Engineer: The target is holo-[acyl-carrier-protein] synthase from Sulfoacidibacillus: MVQGVDIVEIARIARLAQRSRFLKRIYTVQELALIEGVNAARRAEILAGRFAAKEAVMKAFGSLLLNFPSNAKRQLAAVDHKARSMGVSFHEIETLSHLSGAPLLRLHGEAEQIARHYKLSRFSVSLSHTREVAIAFVILS

The starting binder is a nanobody: QVQLQESGGGLVQAGGSLRLSCAASGSISSISAMGWYRQAPGKQREFVAISAGSDIKYAGSVKGRFTISRDNAKNTVYLQMNSLEPEDTAVYYCNVMNFLGQYWGQGTQVTVSA

In silico complex, binder last:
């Protein structure tokens, strides 16, 4: 089991999200469907929450290298792991909505392969926000 | 399943300092974030500060004056409030987040007199 948490300023995401290139680079088509027909404040909340979830998964992957022994290579991986992992893109970390309204975390591509390598098969996420910040907490187990 | 106990509120003159504490107990093994919110009379509850892992965020109105810190051995979060202003008068609520949800304290009153 590994966990990650991230805090994202909603105003920062709102500013970045004015650019369609940012939206297409970071979010999946299904994630962007979540903002159809919502007002600007709700749009920023949804996008910030999903951004925080992507970052939280990246942090959880970072702790996998710190918690699983590989002597000399563990030290090198720990230094590189604060940097964005090569081969994992934000599209590969997707947070949709369950029919109940609860967030549904899915991993694809390289993110999925990393999870499989570490025998992680269950992906859970909790999202919360205020007017100013969005918070995501993820558990990979 | 998480119980929160806040302390340290009170009456202080403008320019003064207070330190709030919030101790978490119960099912605390998975606490990932601890923070502070406040609510002034007639206003919505607003964010003050949060600590989650190595990340710390502050509301713009308190940045530079307030400092959040944690003692993980005691599962306690602190809010050091310096240079207090009458506009900081509010009930301050502790917030703890784990995977199951968020937990709120009962609040502690902070009153800053001119």
């Amino acid at each position: 089991m590994v966990q990650g948490v991230d805090i994202v300023e909603i105003a920062r995401i709102a500013r970045l999200a004015q650019r369609s290139r940012f939206l297409k680079r970071i979010y999946t088509v299904q994630e962007l469907a979540l903002i159809e027909g919502v007002n600007a404040a709700r749009r920023a909340e949804i996008l910030a929450g999903r951004f925080a979830a992507k970052e939280a998964v990246m942090k959880a992957f970072g702790s996998l290298l710190l918690n699983f022994p590989s002597n000399a290579k563990r030290q090198l991986a720990a230094v590189d792991h604060k940097a964005r992992s090569m081969g994992v893109s934000f599209h590969e970390i997707e947070t949709l909505s369950h029919l109940s309204g609860a967030p549904l975390l899915r991993l694809h591509g390289e993110a999925e392969q990393i999870a499989r390598h570490y025998k992680l098969s269950r992906f859970s996420v909790s999202l919360s926000h205020t007017r100013e910040v969005a918070i995501a907490f993820v558990i990979l187990s | 399943q998480v119980q929160l106990q806040e302390s340290g509120g009170g009456l202080v003159q403008a320019g003064g300092s207070l330190r709030l504490s919030c101790a978490a107990s119960g099912s605390i093994s998975s606490i990932s974030a601890m923070g502070w919110y406040r609510q002034a009379p007639g206003k919505q509850r607003e964010f003050v500060a949060i600590s989650a892992g190595s990340d710390i965020k502050y509301a713009g109105s308190v940045k530079g004056r307030f400092t959040i810190s944690r003692d993980n051995a005691k599962n306690t979060v602190y809010l050091q409030m310096n240079s207090l202003e009458p506009e900081d008068t509010a009930v301050y609520y502790c917030n703890v987040m784990n995977f199951l949800g968020q937990y709120w304290g009962q609040g502690t009153q902070v009153t800053v007199s001119a």

Where does it sit?

Analyst: Mainly on the target's strands, including hydrophobic V5, I7, I135, F137 and I139, and on its T130 to E132 loop. Numbering is sequential along each chain. All structures and outcomes here are computed, and none comes from an assay. Each mutation is made on the best design so far, the template.

Engineer: With A33->G in CDR1, is binding tightened or loosened?

Analyst: Loosened, by the prediction. Binder A33 has no steady target contact, yet with glycine no reliable pose emerges. The contacts don't explain why.

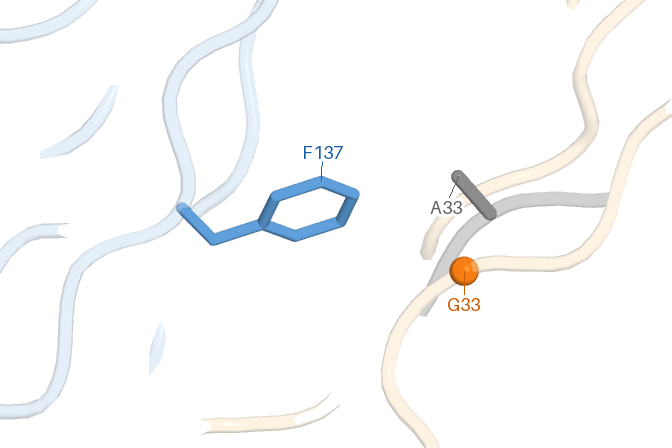
Binder A33->G near target F137, with the old side chain gray, the new one orange and target residues blue. These views use one predicted model apiece and draw its polar contacts as dashes; the text counts only contacts that most of the models share.

Engineer: Does S32->W in CDR1 make this a weaker binder?

Analyst: Yes, it is predicted to be weaker. The serine rests against target F137, while the tryptophan design cannot be placed confidently. The large ring may not fit.

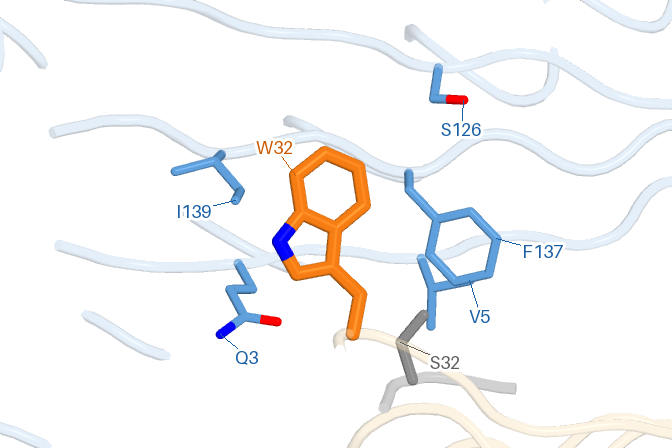
Binder S32->W with target Q3, V5, S126, F137 and I139.

Engineer: True or false: with G53->R in CDR2, the design binds less well than the template.

Analyst: True, far less well in the model. The glycine only grazes target V5, and arginine leaves the pose uncertain. A long, charged chain probably suits this hydrophobic edge poorly.

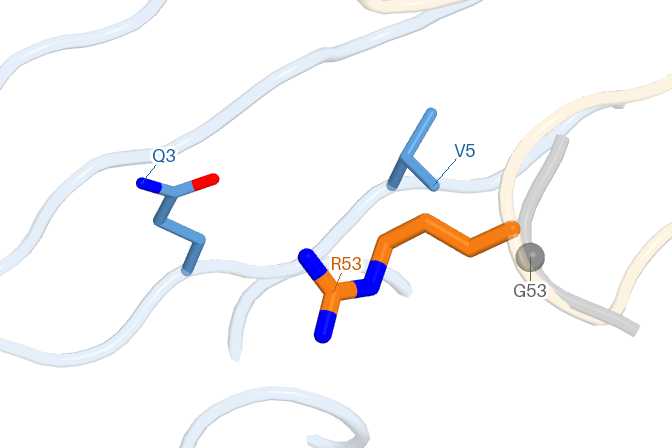
Binder G53->R with target Q3 and V5.

Engineer: Give me a call on A52->R in CDR2: keep, cut, or indifferent?

Analyst: Cut; predicted binding worsens sharply. The alanine nestles against target V5 and I7, whereas arginine yields no dependable pose. Burying a charge there is likely costly.

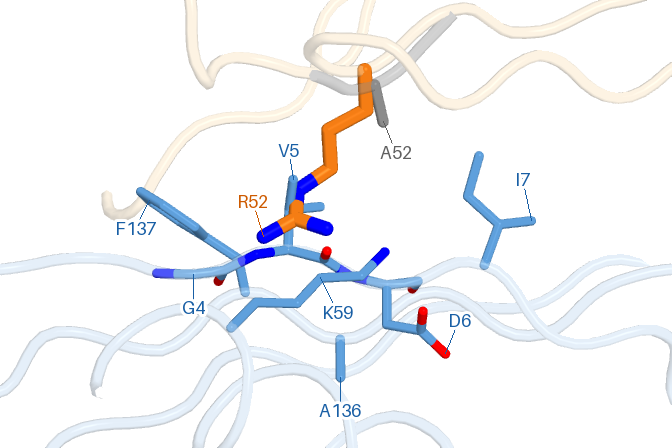
Binder A52->R, laid onto the template's pose, with target V5, D6, I7, K59 and F137.

Engineer: Does S54->D in CDR2 tighten or loosen binding?

Analyst: It tightens predicted binding greatly, and this becomes the template. Neither residue contacts the target steadily, so the effect seems indirect. Binder I31 gains packing on target Q3, binder Y37 a hydrogen bond to target T130, and binder F47 a backbone hydrogen bond to target E132. Binder S32 comes off target F137.

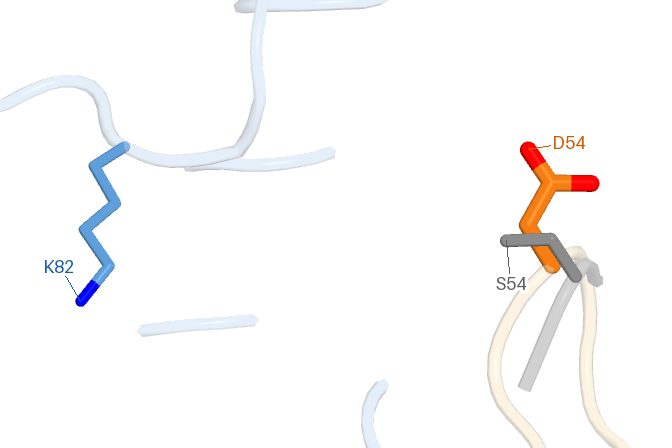
Binder S54->D with target K82.

Engineer: Does F99->Y in CDR3 weaken the binder?

Analyst: Yes, it is computed to be much weaker. The phenylalanine lies against target S124, V125, S126, F137 and I139, with a backbone hydrogen bond to S126. Tyrosine keeps everything but the S124 contact. Its hydroxyl may be hard to accommodate without a hydrogen-bond partner.

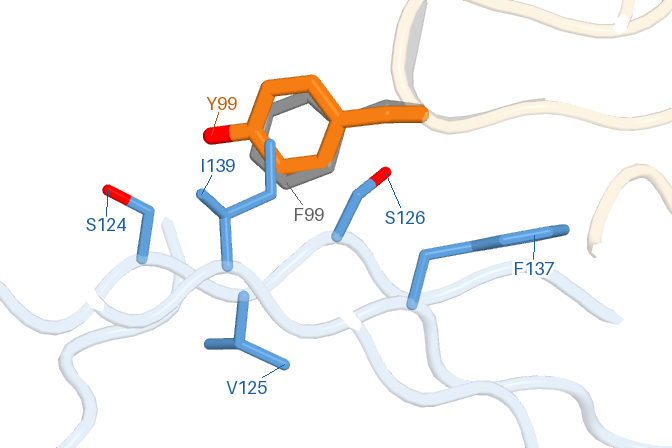
Binder F99->Y with target S124, V125, S126, F137 and I139.

Engineer: True or false: with K57->V in CDR2, binding falls below the template's.

Analyst: True, far below in the prediction. Valine keeps lysine's contact with target I7 and adds target E9. However, binder R45 and F47 lose backbone hydrogen bonds to target R131 and E132, and binder D55 stops packing against target I7. Lysine's positive charge may also suit the acidic E9 nearby.

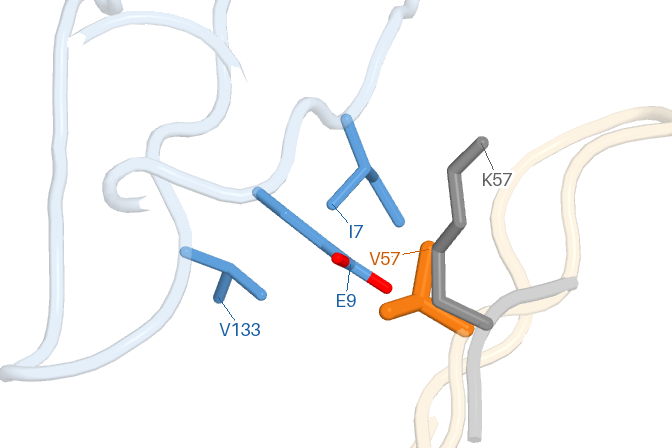
Binder K57->V with target I7, E9 and V133.

Engineer: Your call on F99->M: keep, cut, or indifferent?

Analyst: Indifferent; modelled binding is about flat, so the template retains F99. Methionine holds target S126, F137 and I139 but gives up S124, V125 and the backbone bond, while binder A33 gains target F137. A flexible hydrophobic chain can apparently stand in for the ring.

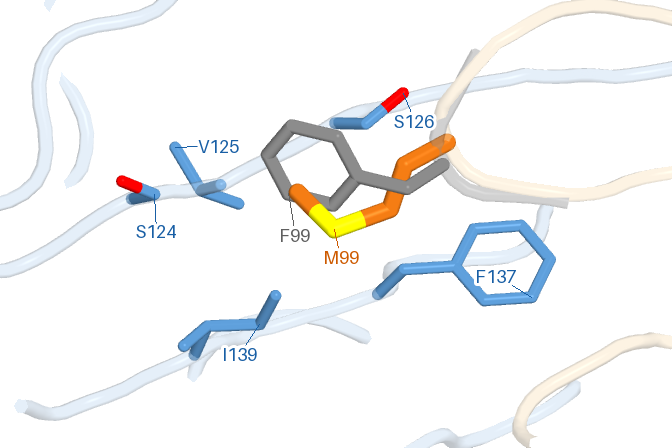
Binder F99->M with target S124, V125, S126, F137 and I139.

Engineer: With D55->S in CDR2, is binding tightened or loosened?

Analyst: Loosened, going by the model. Although close to the like charge of target D6, the aspartate forms a salt bridge with target K59 and a hydrogen bond to the backbone of target I7. Serine still touches I7 but loses that bond, and offers K59 only a hydrogen bond. The bonds to target T130 and E132 go too. The charge seems worth its repulsion.

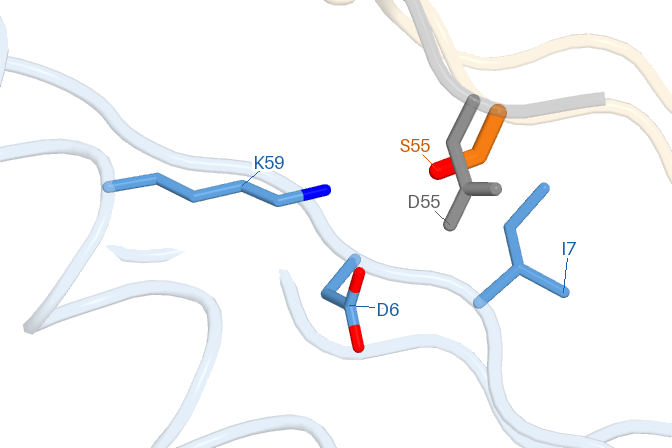
Binder D55->S with target D6, I7 and K59.

Engineer: Does A52->W give a weaker binder?

Analyst: Yes, weaker in the prediction. Like alanine, tryptophan contacts target V5 and I7, but binder D55 and K57 lose their packing on I7. Binder K57 meets target E9 instead, and binder Q44 gains a hydrogen bond to target R131. The bulk probably displaces its neighbours.

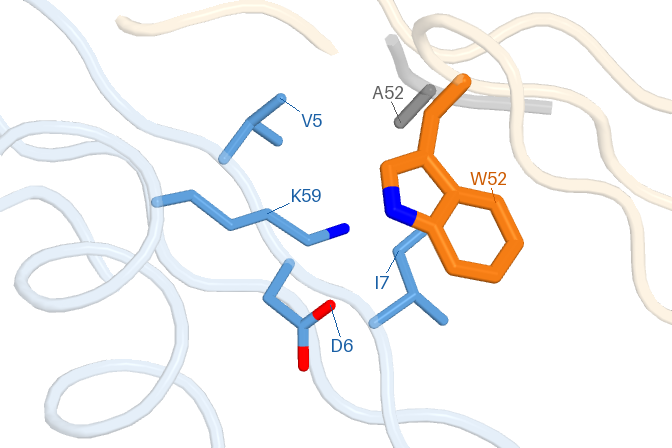
Binder A52->W with target V5, D6, I7 and K59.

Engineer: True or false: with F99->L, the design no longer binds as well as the template.

Analyst: True; expected binding is far poorer. Leucine keeps target S124, V125 and F137 but loses S126 and I139. Elsewhere, hydrogen bonds to target S126 and S128 appear, while contacts with target Q3 and R131 vanish. Leucine may lack the reach to I139 that methionine has.

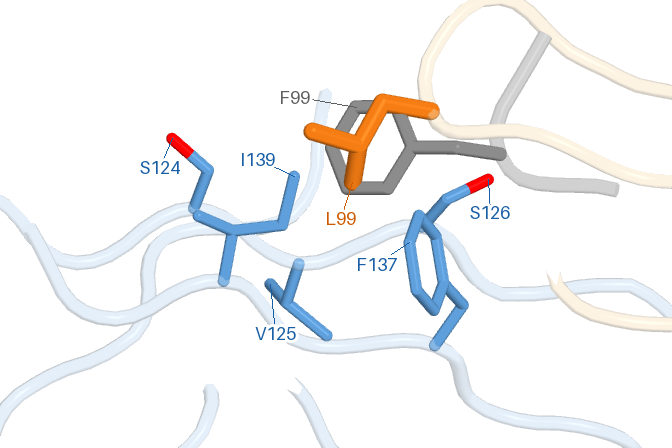
Binder F99->L with target S124, V125, S126, F137 and I139.

Engineer: Keep, cut, or indifferent on I31->L in CDR1?

Analyst: Keep; predicted binding improves, and it joins D54 in the template. Both side chains sit against target Q3 and V5, so the contacts don't explain the gain. Leucine's different branching may fit more comfortably.

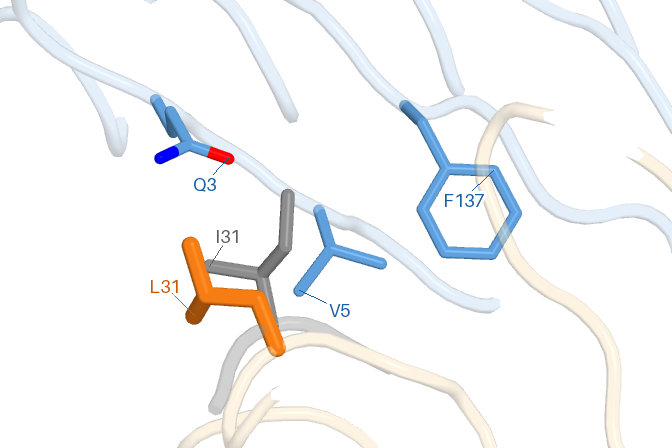
Binder I31->L with target Q3, V5 and F137.

Engineer: On this template, does A33->G tighten or loosen binding?

Analyst: It tightens it in the model, and is carried forward. Both residues merely brush target I135 and F137, leaving no obvious cause. The same mutation hurts the starting design, so its effect appears to depend on binder D54, L31 or both.

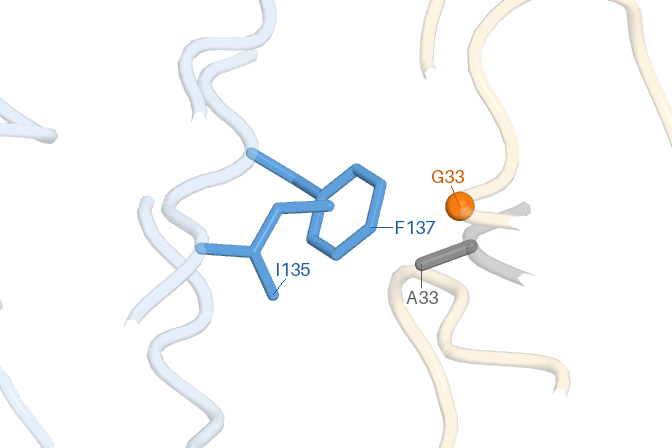
Binder A33->G with target I135 and F137.

Engineer: Does S51->P in CDR2 make the binder weaker?

Analyst: Yes, far weaker as computed. The serine hardly meets target I7, yet with proline the pose is unreliable. Proline restricts the backbone and removes an amide hydrogen, which may distort CDR2.

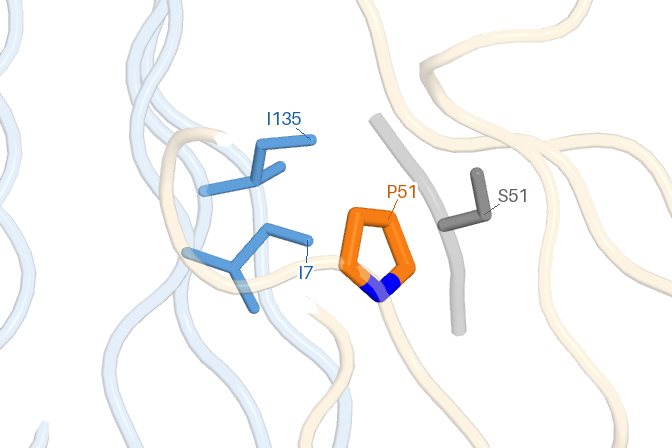
Binder S51->P, laid onto the template's pose, with target I7 and I135.

Engineer: True or false: with Y58->N in CDR2, the design binds less well.

Analyst: False; it is predicted to bind about as well, and the template keeps Y58. Either residue only skims target E9, which may explain the tolerance, though binder D55 loses its hydrogen bond to the backbone of target I7.

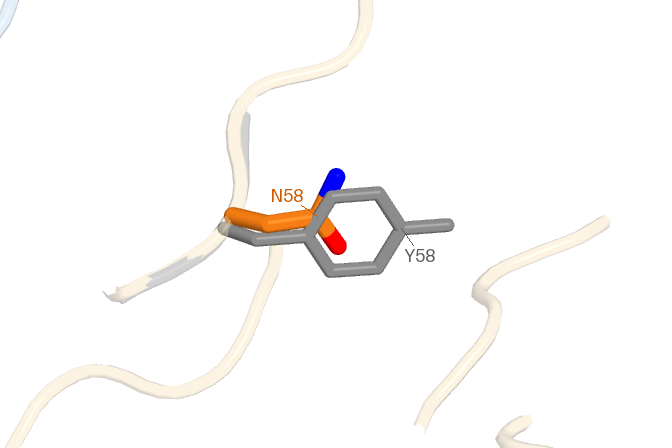
Binder Y58->N, with no target residue close enough to draw.

Engineer: Give me a call on G33->F.

Analyst: Cut; modelled binding worsens greatly. Where glycine scarcely reaches the target, phenylalanine presses on its V5, I7, I135, A136 and F137. Binder F47 and K57 gain packing too, but the hydrogen bonds to target T130, R131 and E132 disappear. The ring may wedge the binder out of register with that loop.

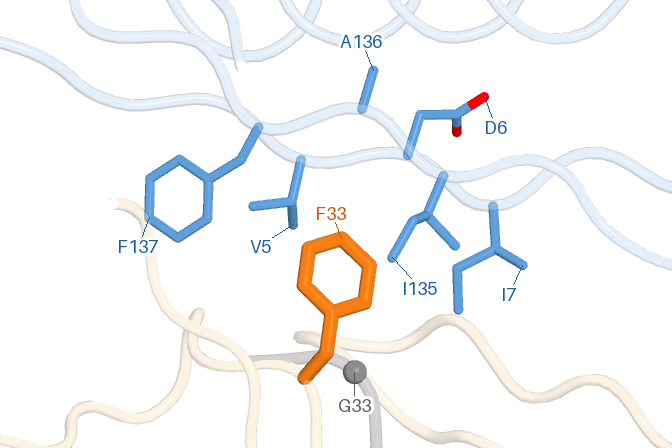
Binder G33->F with target V5, D6, I7, I135, A136 and F137.

Engineer: With N98->F in CDR3, is binding tightened or loosened?

Analyst: Greatly loosened, by the prediction. Both residues make only glancing contact with target S126 and F137, so the contacts offer no explanation. Asparagine might help shape CDR3.

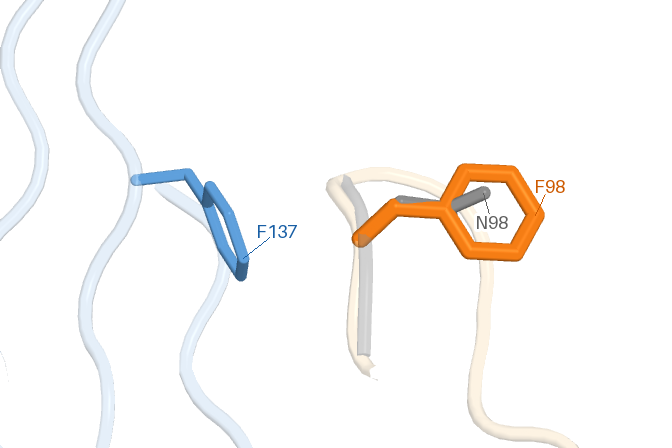
Binder N98->F with target F137.

Engineer: Which design comes out best?

Analyst: The one carrying I31->L, A33->G and S54->D, predicted to bind far better than the start, with a confidently modelled interface: QVQLQESGGGLVQAGGSLRLSCAASGSISSLSGMGWYRQAPGKQREFVAISAGDDIKYAGSVKGRFTISRDNAKNTVYLQMNSLEPEDTAVYYCNVMNFLGQYWGQGTQVTVSA

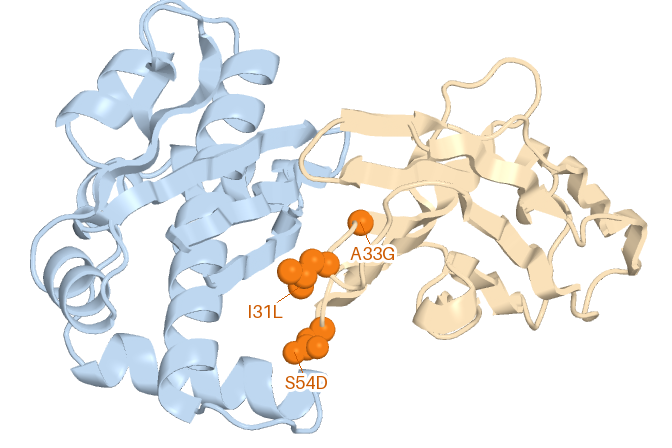
The final complex, target pale blue and binder pale orange, with side chains that differ from the start as orange spheres.

Engineer: What does this target want from a binder?

Analyst: The predictions favor hydrophobic cover for its strands, from binder L31, I50, A52, M97 and F99, while framework Y37, R45 and F47 hydrogen-bond to its T130 to E132 loop. On the binder, they favor phenylalanine or methionine at 99, leucine at 31, aspartate at 54, lysine at 57, and aspartate at 55 to pair with target K59. Binder positions 32, 33, 52 and 53 do best small, with glycine at 33 favored once L31 and D54 are present.

They disfavor arginine at 52 or 53, proline at 51, phenylalanine at 98, tyrosine or leucine at 99, and extra packing that costs the hydrogen bonds to the target's loop.